# Minibinder substitutions against a Ktedonobacterales PRC-barrel domain-containing protein

Target, the PRC-barrel domain-containing protein (possibly a single domain of it): MQATPTTKKWSDIKGLAAVTMDMGKRVGTIDDFYLDIQTHIVPGFVVKTGLIGHRSMLTNAIQGIGDDALTFTNEDALIKEGDEPILKSAFKGRDILGYRVLSEGGTVVGTLGNIILSINLPQGIMVTGYELTGGLRERFSNRYPTFTIQQIVRYGQDVLVVPDAVAVELMK

Starting binder: MSPEEESQLMFAAQAALQLRYIREDFEKEPTEENYEKHERKLRKFFGGYSREQLEYVLRRLREVWEEVRR

The two are predicted to dock like this:
Amino acid sequence: MQATPTTKKWSDIKGLAAVTMDMGKRVGTIDDFYLDIQTHIVPGFVVKTGLIGHRSMLTNAIQGIGDDALTFTNEDALIKEGDEPILKSAFKGRDILGYRVLSEGGTVVGTLGNIILSINLPQGIMVTGYELTGGLRERFSNRYPTFTIQQIVRYGQDVLVVPDAVAVELMK
Amino acid sequence: MSPEEESQLMFAAQAALQLRYIREDFEKEPTEENYEKHERKLRKFFGGYSREQLEYVLRRLREVWEEVRR
Repeated sequence: MQATPTTKKWSDIKGLAAVTMDMGKRVGTIDDFYLDIQTHIVPGFVVKTGLIGHRSMLTNAIQGIGDDALTFTNEDALIKEGDEPILKSAFKGRDILGYRVLSEGGTVVGTLGNIILSINLPQGIMVTGYELTGGLRERFSNRYPTFTIQQIVRYGQDVLVVPDAVAVELMK
Repeated sequence: MSPEEESQLMFAAQAALQLRYIREDFEKEPTEENYEKHERKLRKFFGGYSREQLEYVLRRLREVWEEVRR
């Protein structure tokens, strides 16, 4: 029986302890995510192991994502990025968070600050939308402008383009 | 979006992603052994989906294989 999808933001997942189910071992912390921009699938995460070590984890190894920890099968699920073609070709969160958002007409709308994820384990994790950074007003209210993946015209090299009508709505 | 619509979107996205990787792998190693390997992996990966969804993915696998062989 499949679980109902849940919604989380990247900010809810970054920094979570990564804990194995087989041994209850904390192996590190979730440091970054991978994104396939063609399908909007998050195929995996980067796990920081120790002071300077990093490994990758495919989402099919994940058992659950809670408030305090991400649980996964066992330490063998930690792989090198270079061993997995799907991860090698993917965007990383550190490369896309901070992108400028432009309208088709060339107006700067804002900057990407977070992503909105649909988590439907074991099937996968998908980006459903993006959240812009905000000023003090937004921070006090915790209400940031968002747009959906269906509202993206294209991912550029270092920008993300939306239609003019979407840009107008985001800038209100 | 309903849970059903979200699930179908996830399925379509996962199928597209997996088949894109498989096509690239077939181009590197166009053998029946590699086809059978990927068929087994897809059956396992999509085993929890509906019969119709699994049949769709396996049909797409055969189509990708034939395209690469030409």

All structures and outcomes here are computed predictions, and none has been tested experimentally.

## E6Q and A13I

Set against the starting design, the E6Q and A13I variant is predicted to bind far more weakly. In the binder's first helix, E6 hydrogen-bonds to the target's S118, and A13 rests against target residues T39 and I41. The variant has no reliable pose. Isoleucine may crowd the space that alanine fits, but the loss of charge at position 6 could also matter.

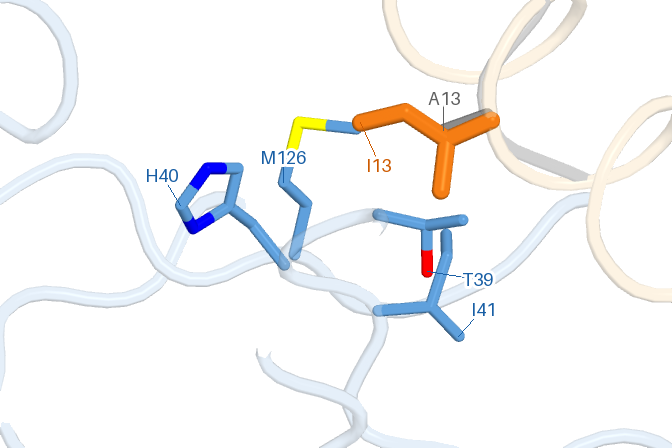
A13I near target residues T39, I41 and M126, with the variant overlaid on the earlier pose, the old side chain gray, the new one orange and the target blue. Throughout, dashed lines are the polar contacts of just the one model drawn; the text follows the consensus of the predictions, so the two can differ.

## E6H and R20L

After E6H and R20L, the binder is expected to hold the target far more loosely than the starting design does. The binder's R20, further along the first helix, forms a salt bridge with the target's D36 and both hydrogen-bonds to and lies against its Q38. Leucine cannot make those polar bonds, and histidine may not reproduce E6's bond. With no dependable pose, the two effects cannot be separated.

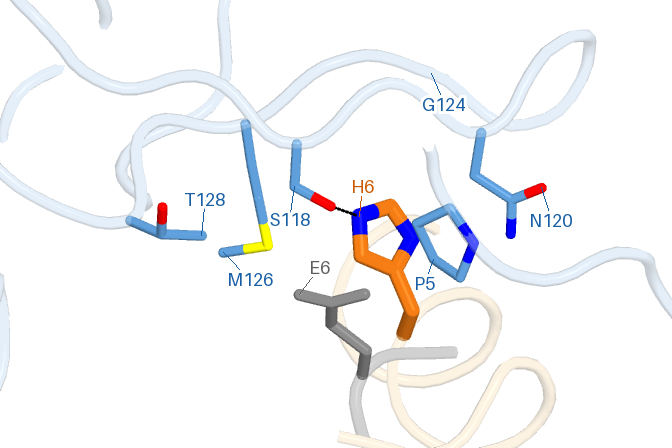
E6H near target residues S118, N120 and M126.

## Q14R and G48N

Following Q14R and G48N, the modelled complex is much less stable, and its arrangement is uncertain. The binder's Q14 sits against the target's I41 and hydrogen-bonds to the backbone of target Q123, a fit that the longer, charged arginine may not match. G48, in a binder loop, only grazes the target's Q2.

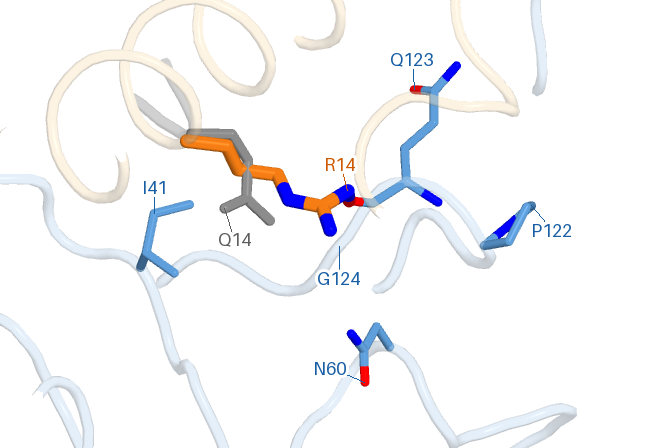
Q14R near target residues I41, Q123 and G124.

## G48N

With G48N alone, predicted binding is about equal to that of the starting design, which is kept. The asparagine merely brushes the target's P122 and Q123. This tolerance points to Q14R as the likely cause of the previous loss.

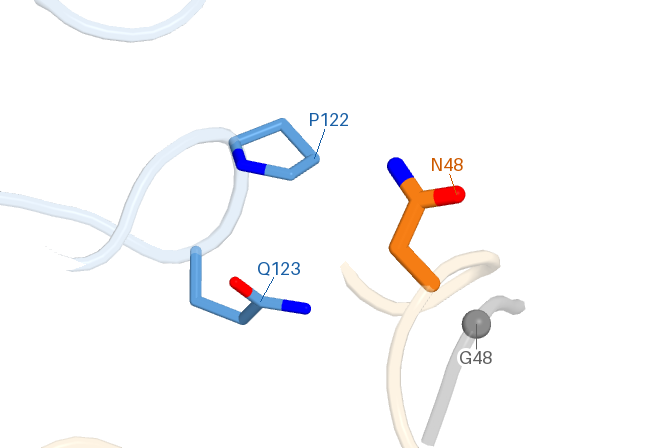
G48N beside target residues P122 and Q123.

## A16E

After A16E, the binder is predicted to grip the target more tightly, and this becomes the best design so far. A16, in the first helix, hardly reaches the target's T39, whereas the longer glutamate packs against it. The binder's S7 also gains a hydrogen bond to target Q123. Both contacts may contribute, and the new charge has no evident salt-bridge partner on the target.

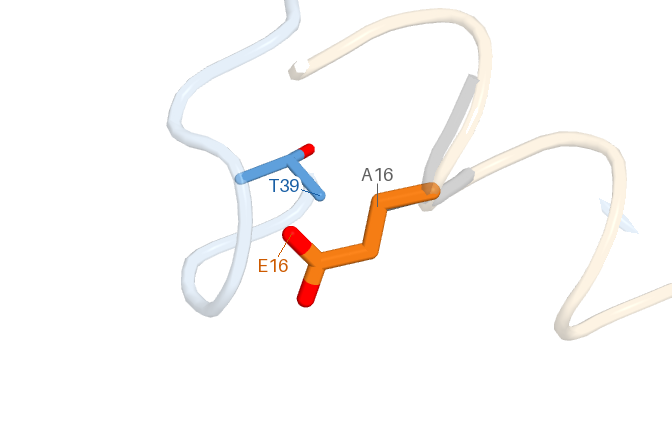
A16E beside target residue T39.

## Q14F and R20Y

Following Q14F and R20Y, the computed complex is far less stable than with the A16E design, and no trustworthy pose emerges. Phenylalanine's side chain cannot hydrogen-bond to the backbone of target Q123, and tyrosine has no positive charge for target D36. Either loss could be responsible.

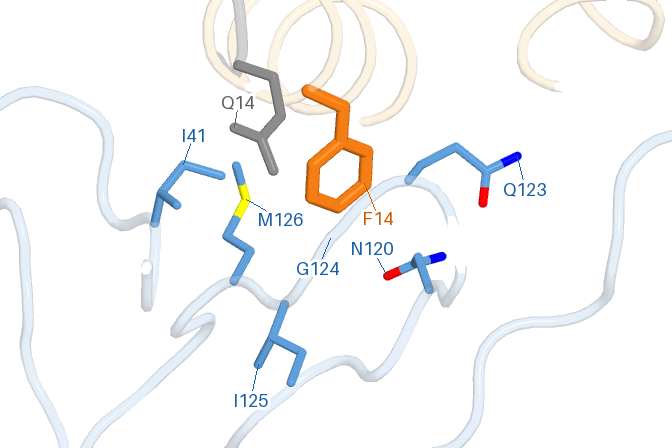
Q14F near target residues I41, Q123 and I125.

## R20M

Compared with the best design so far, the R20M variant has far weaker predicted binding and cannot be placed on the target with confidence. Methionine is long and flexible like arginine, but lacks the charged group that bonds to the target's D36 and Q38. This lone substitution suggests that those polar bonds are central, and that losing them could explain the R20L and R20Y variants too.

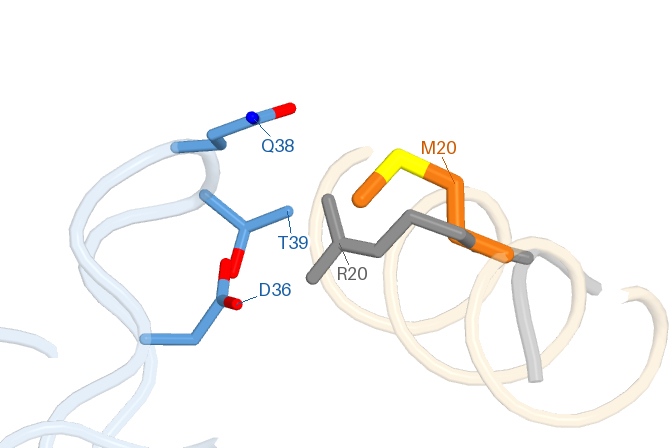
R20M near target residues D36, Q38 and T39.

## M10Q and F45W

After M10Q and F45W, the binder's predicted hold is looser than that of the best design so far. The binder's M10 lies along the target strand from Q123 to M126. Of these, glutamine keeps only M126, and it hydrogen-bonds to the side chain and backbone of target S118. Binder S7 loses its bond to target Q123, and binder Q14 its packing on target I41. In the binder's second helix, W45 touches the target's N60 as F45 does. The new bonds may not repay the lost packing, though the tryptophan could share responsibility.

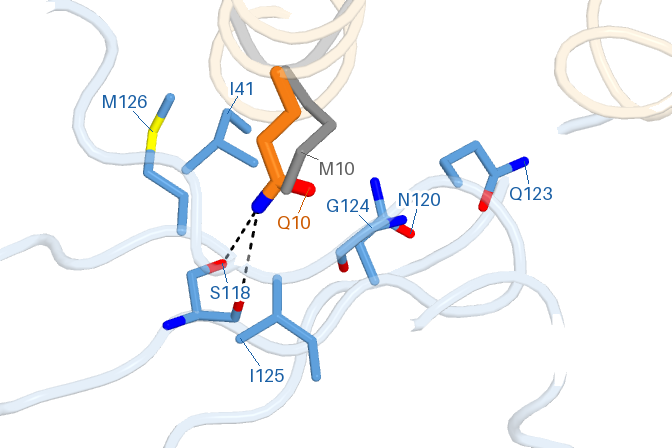
M10Q near target residues S118, Q123 and M126.

## M10Y and R20L

Following M10Y and R20L, the predicted complex is much less stable, with no well-defined pose. Leucine again removes the salt bridge to the target's D36. That may be enough by itself, so the variant says little about how a rigid tyrosine fits in place of the binder's M10.

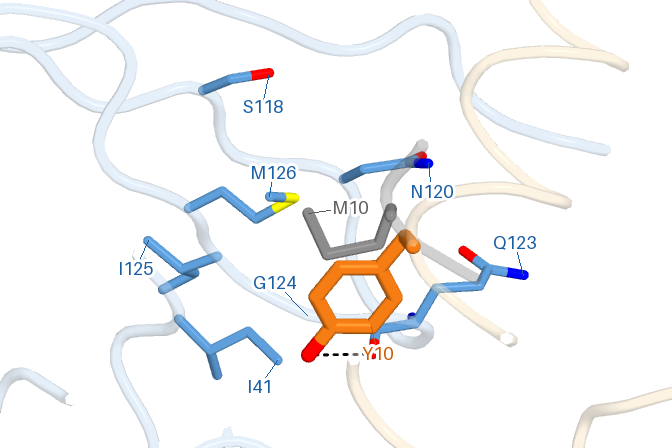
M10Y near target residues Q123, G124, I125 and M126.

## M10F and A13V

Against the best design so far, the M10F and A13V variant is computed to bind far more weakly, and its placement is unreliable. Both substitutions are hydrophobic, so shape is a plausible cause. A ring may not follow the target strand as methionine does, and branched valine may crowd the target's I41, which the binder's A13 already touches.

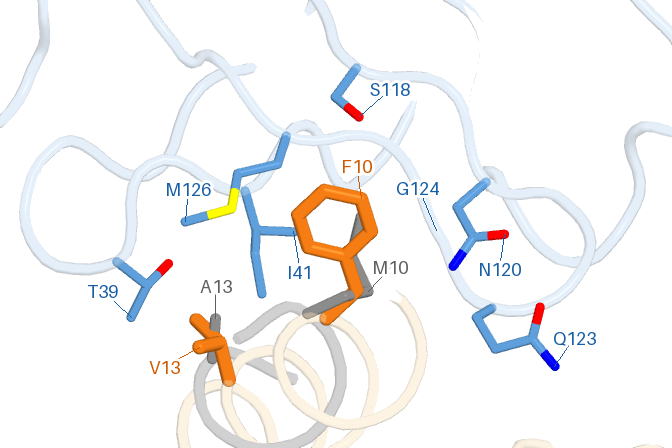
M10F and A13V near target residues T39, I41, Q123 and M126.

## L17H and F45T

After L17H and F45T, the binder is expected to hold on far more loosely, and no credible pose is found. The binder's L17, in the first helix, nestles against target residues D36, I41 and I86. Polar histidine probably suits the two isoleucines poorly, while the small threonine may lose F45's contact with target N60. Neither is tested alone.

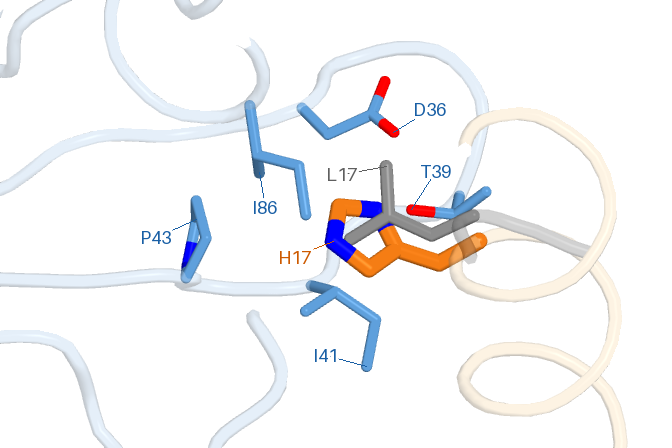
L17H near target residues D36, I41 and I86.

## M10R and Y49F

Following M10R and Y49F, the modelled complex is less stable than with the best design so far. Arginine hydrogen-bonds to the target's S118 and packs against its N120, Q123 and G124, but gives up methionine's contacts with target I125 and M126. In the binder's loop, F49 still leans on target Q123 but lacks the hydroxyl with which Y49 bonds to that residue's backbone. The binder's S7 also loses its bond. As with M10Q, polar contacts may be a poor exchange for hydrophobic packing.

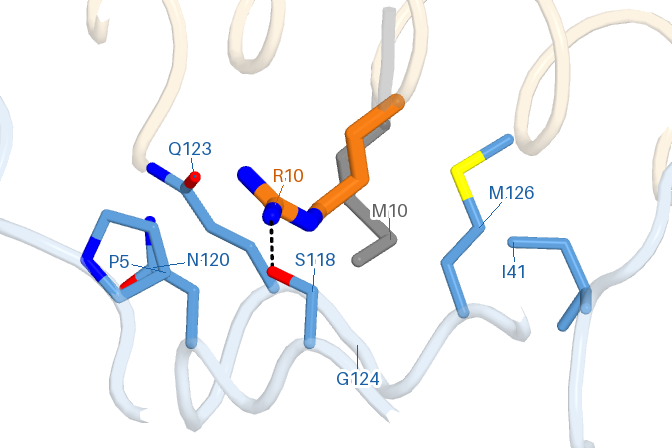
M10R near target residues S118, N120, Q123 and M126.

## Y21M and Y49F

Set against the A16E design, the Y21M and Y49F variant is predicted to bind better, and both substitutions carry forward. In the first helix, M21 packs against the target's P85 and I86 just as Y21 does. The hydrogen bonds from binder residues 7 and 49 to target Q123 again disappear, so they seem dispensable and M10R becomes the likelier cause of the previous loss. Flexible methionine may fit the nonpolar patch more comfortably, but the contacts do not explain the gain.

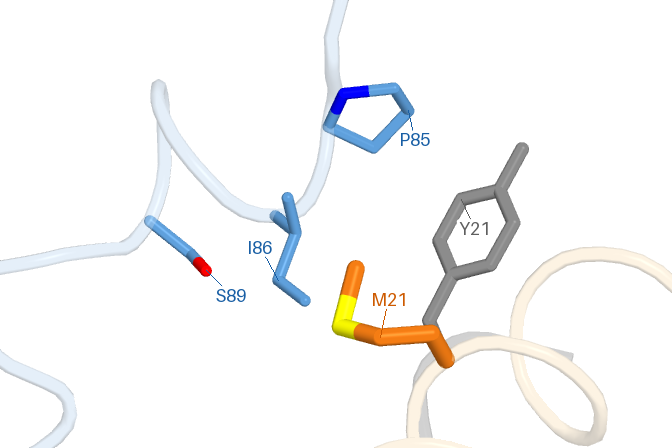
Y21M near target residues P85, I86 and S89.

## A13G and F26L

After A13G and F26L, the binder is predicted to hold the target more tightly than the best design so far does, and both are kept. Where the binder's A13 presses on target I41, glycine only skims it and target T39. Removing the methyl group may let the helix settle more easily, which fits the losses in variants with valine or isoleucine here. Position 26, also in the first helix, makes no lasting target contact with either side chain, but an indirect contribution remains possible.

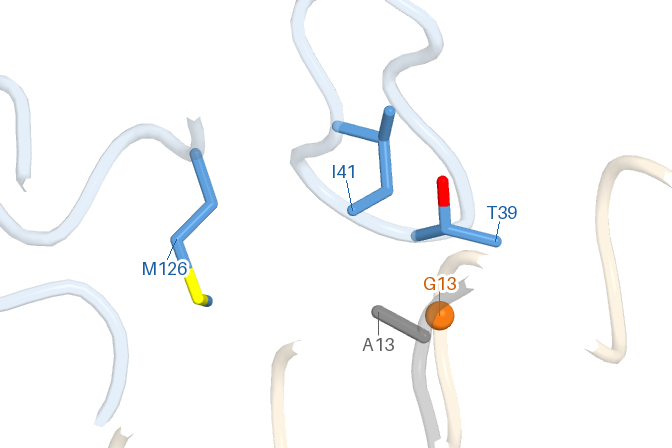
A13G near target residues T39, I41 and M126.

## H38N

Following H38N, the computed complex is about as stable as before, and the substitution is not kept. Neither histidine nor asparagine at this position in the binder's second helix touches the target consistently, which probably explains the lack of effect.

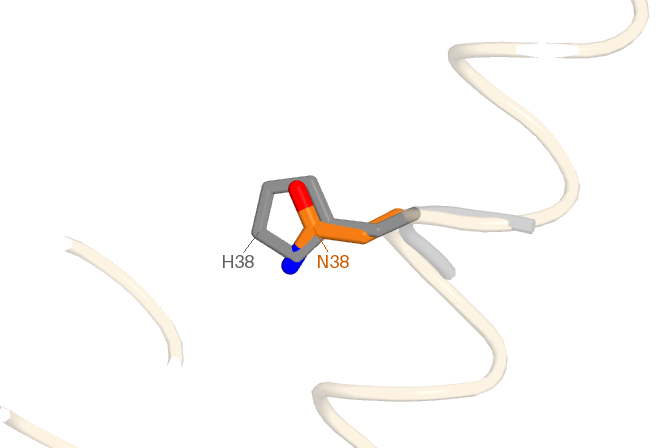
H38N, with no target residue close enough to draw.

## L9Y and E16F

Compared with the best design so far, the L9Y and E16F variant has far weaker predicted binding. In the first helix, tyrosine keeps L9's contact with the target's M126, reaches its I149 and hydrogen-bonds to its H40. Phenylalanine keeps E16's contact with target T39 and adds target Q38. These added contacts do not account for the loss, although two bulky rings may strain the fit.

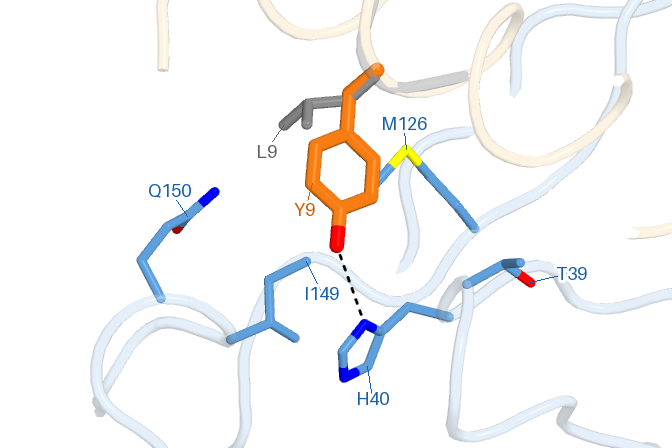
L9Y near target residues H40, M126 and I149.

## The resulting design

The best design overall carries A13G, A16E, Y21M, F26L and Y49F. It is predicted to bind far better than the starting design, with a confidently modelled interface.

Its sequence: MSPEEESQLMFAGQAELQLRMIREDLEKEPTEENYEKHERKLRKFFGGFSREQLEYVLRRLREVWEEVRR

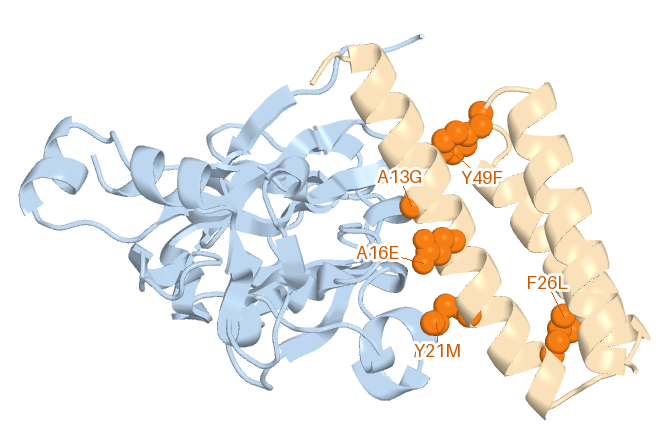
The whole final complex, with the target pale blue, the binder pale orange and the side chains that differ from the start as orange spheres.

## What the target wants from a binder

The predictions favor an interface carried by the binder's first helix. The clearest requirement is arginine at position 20, paired with the target's D36 and Q38. They also favor glutamine at 14 for the backbone of target Q123, and glutamate at 16 against target T39.

The evidence elsewhere comes from paired substitutions and is less certain. It supports glutamate at 6 for target S118, and nonaromatic hydrophobic side chains: L9 on target M126, M10 along target Q123 to M126, L17 against target I41 and I86, and M21 on target P85 and I86. Position 13 appears best kept very small, while the binder's F49 can rest on target Q123 without a hydrogen bond.

The predictions argue against removing the charge at 20, enlarging 13 or 14, trading M10's packing for polar bonds, or placing rings at both 9 and 16. More contacts do not by themselves mean better predicted binding.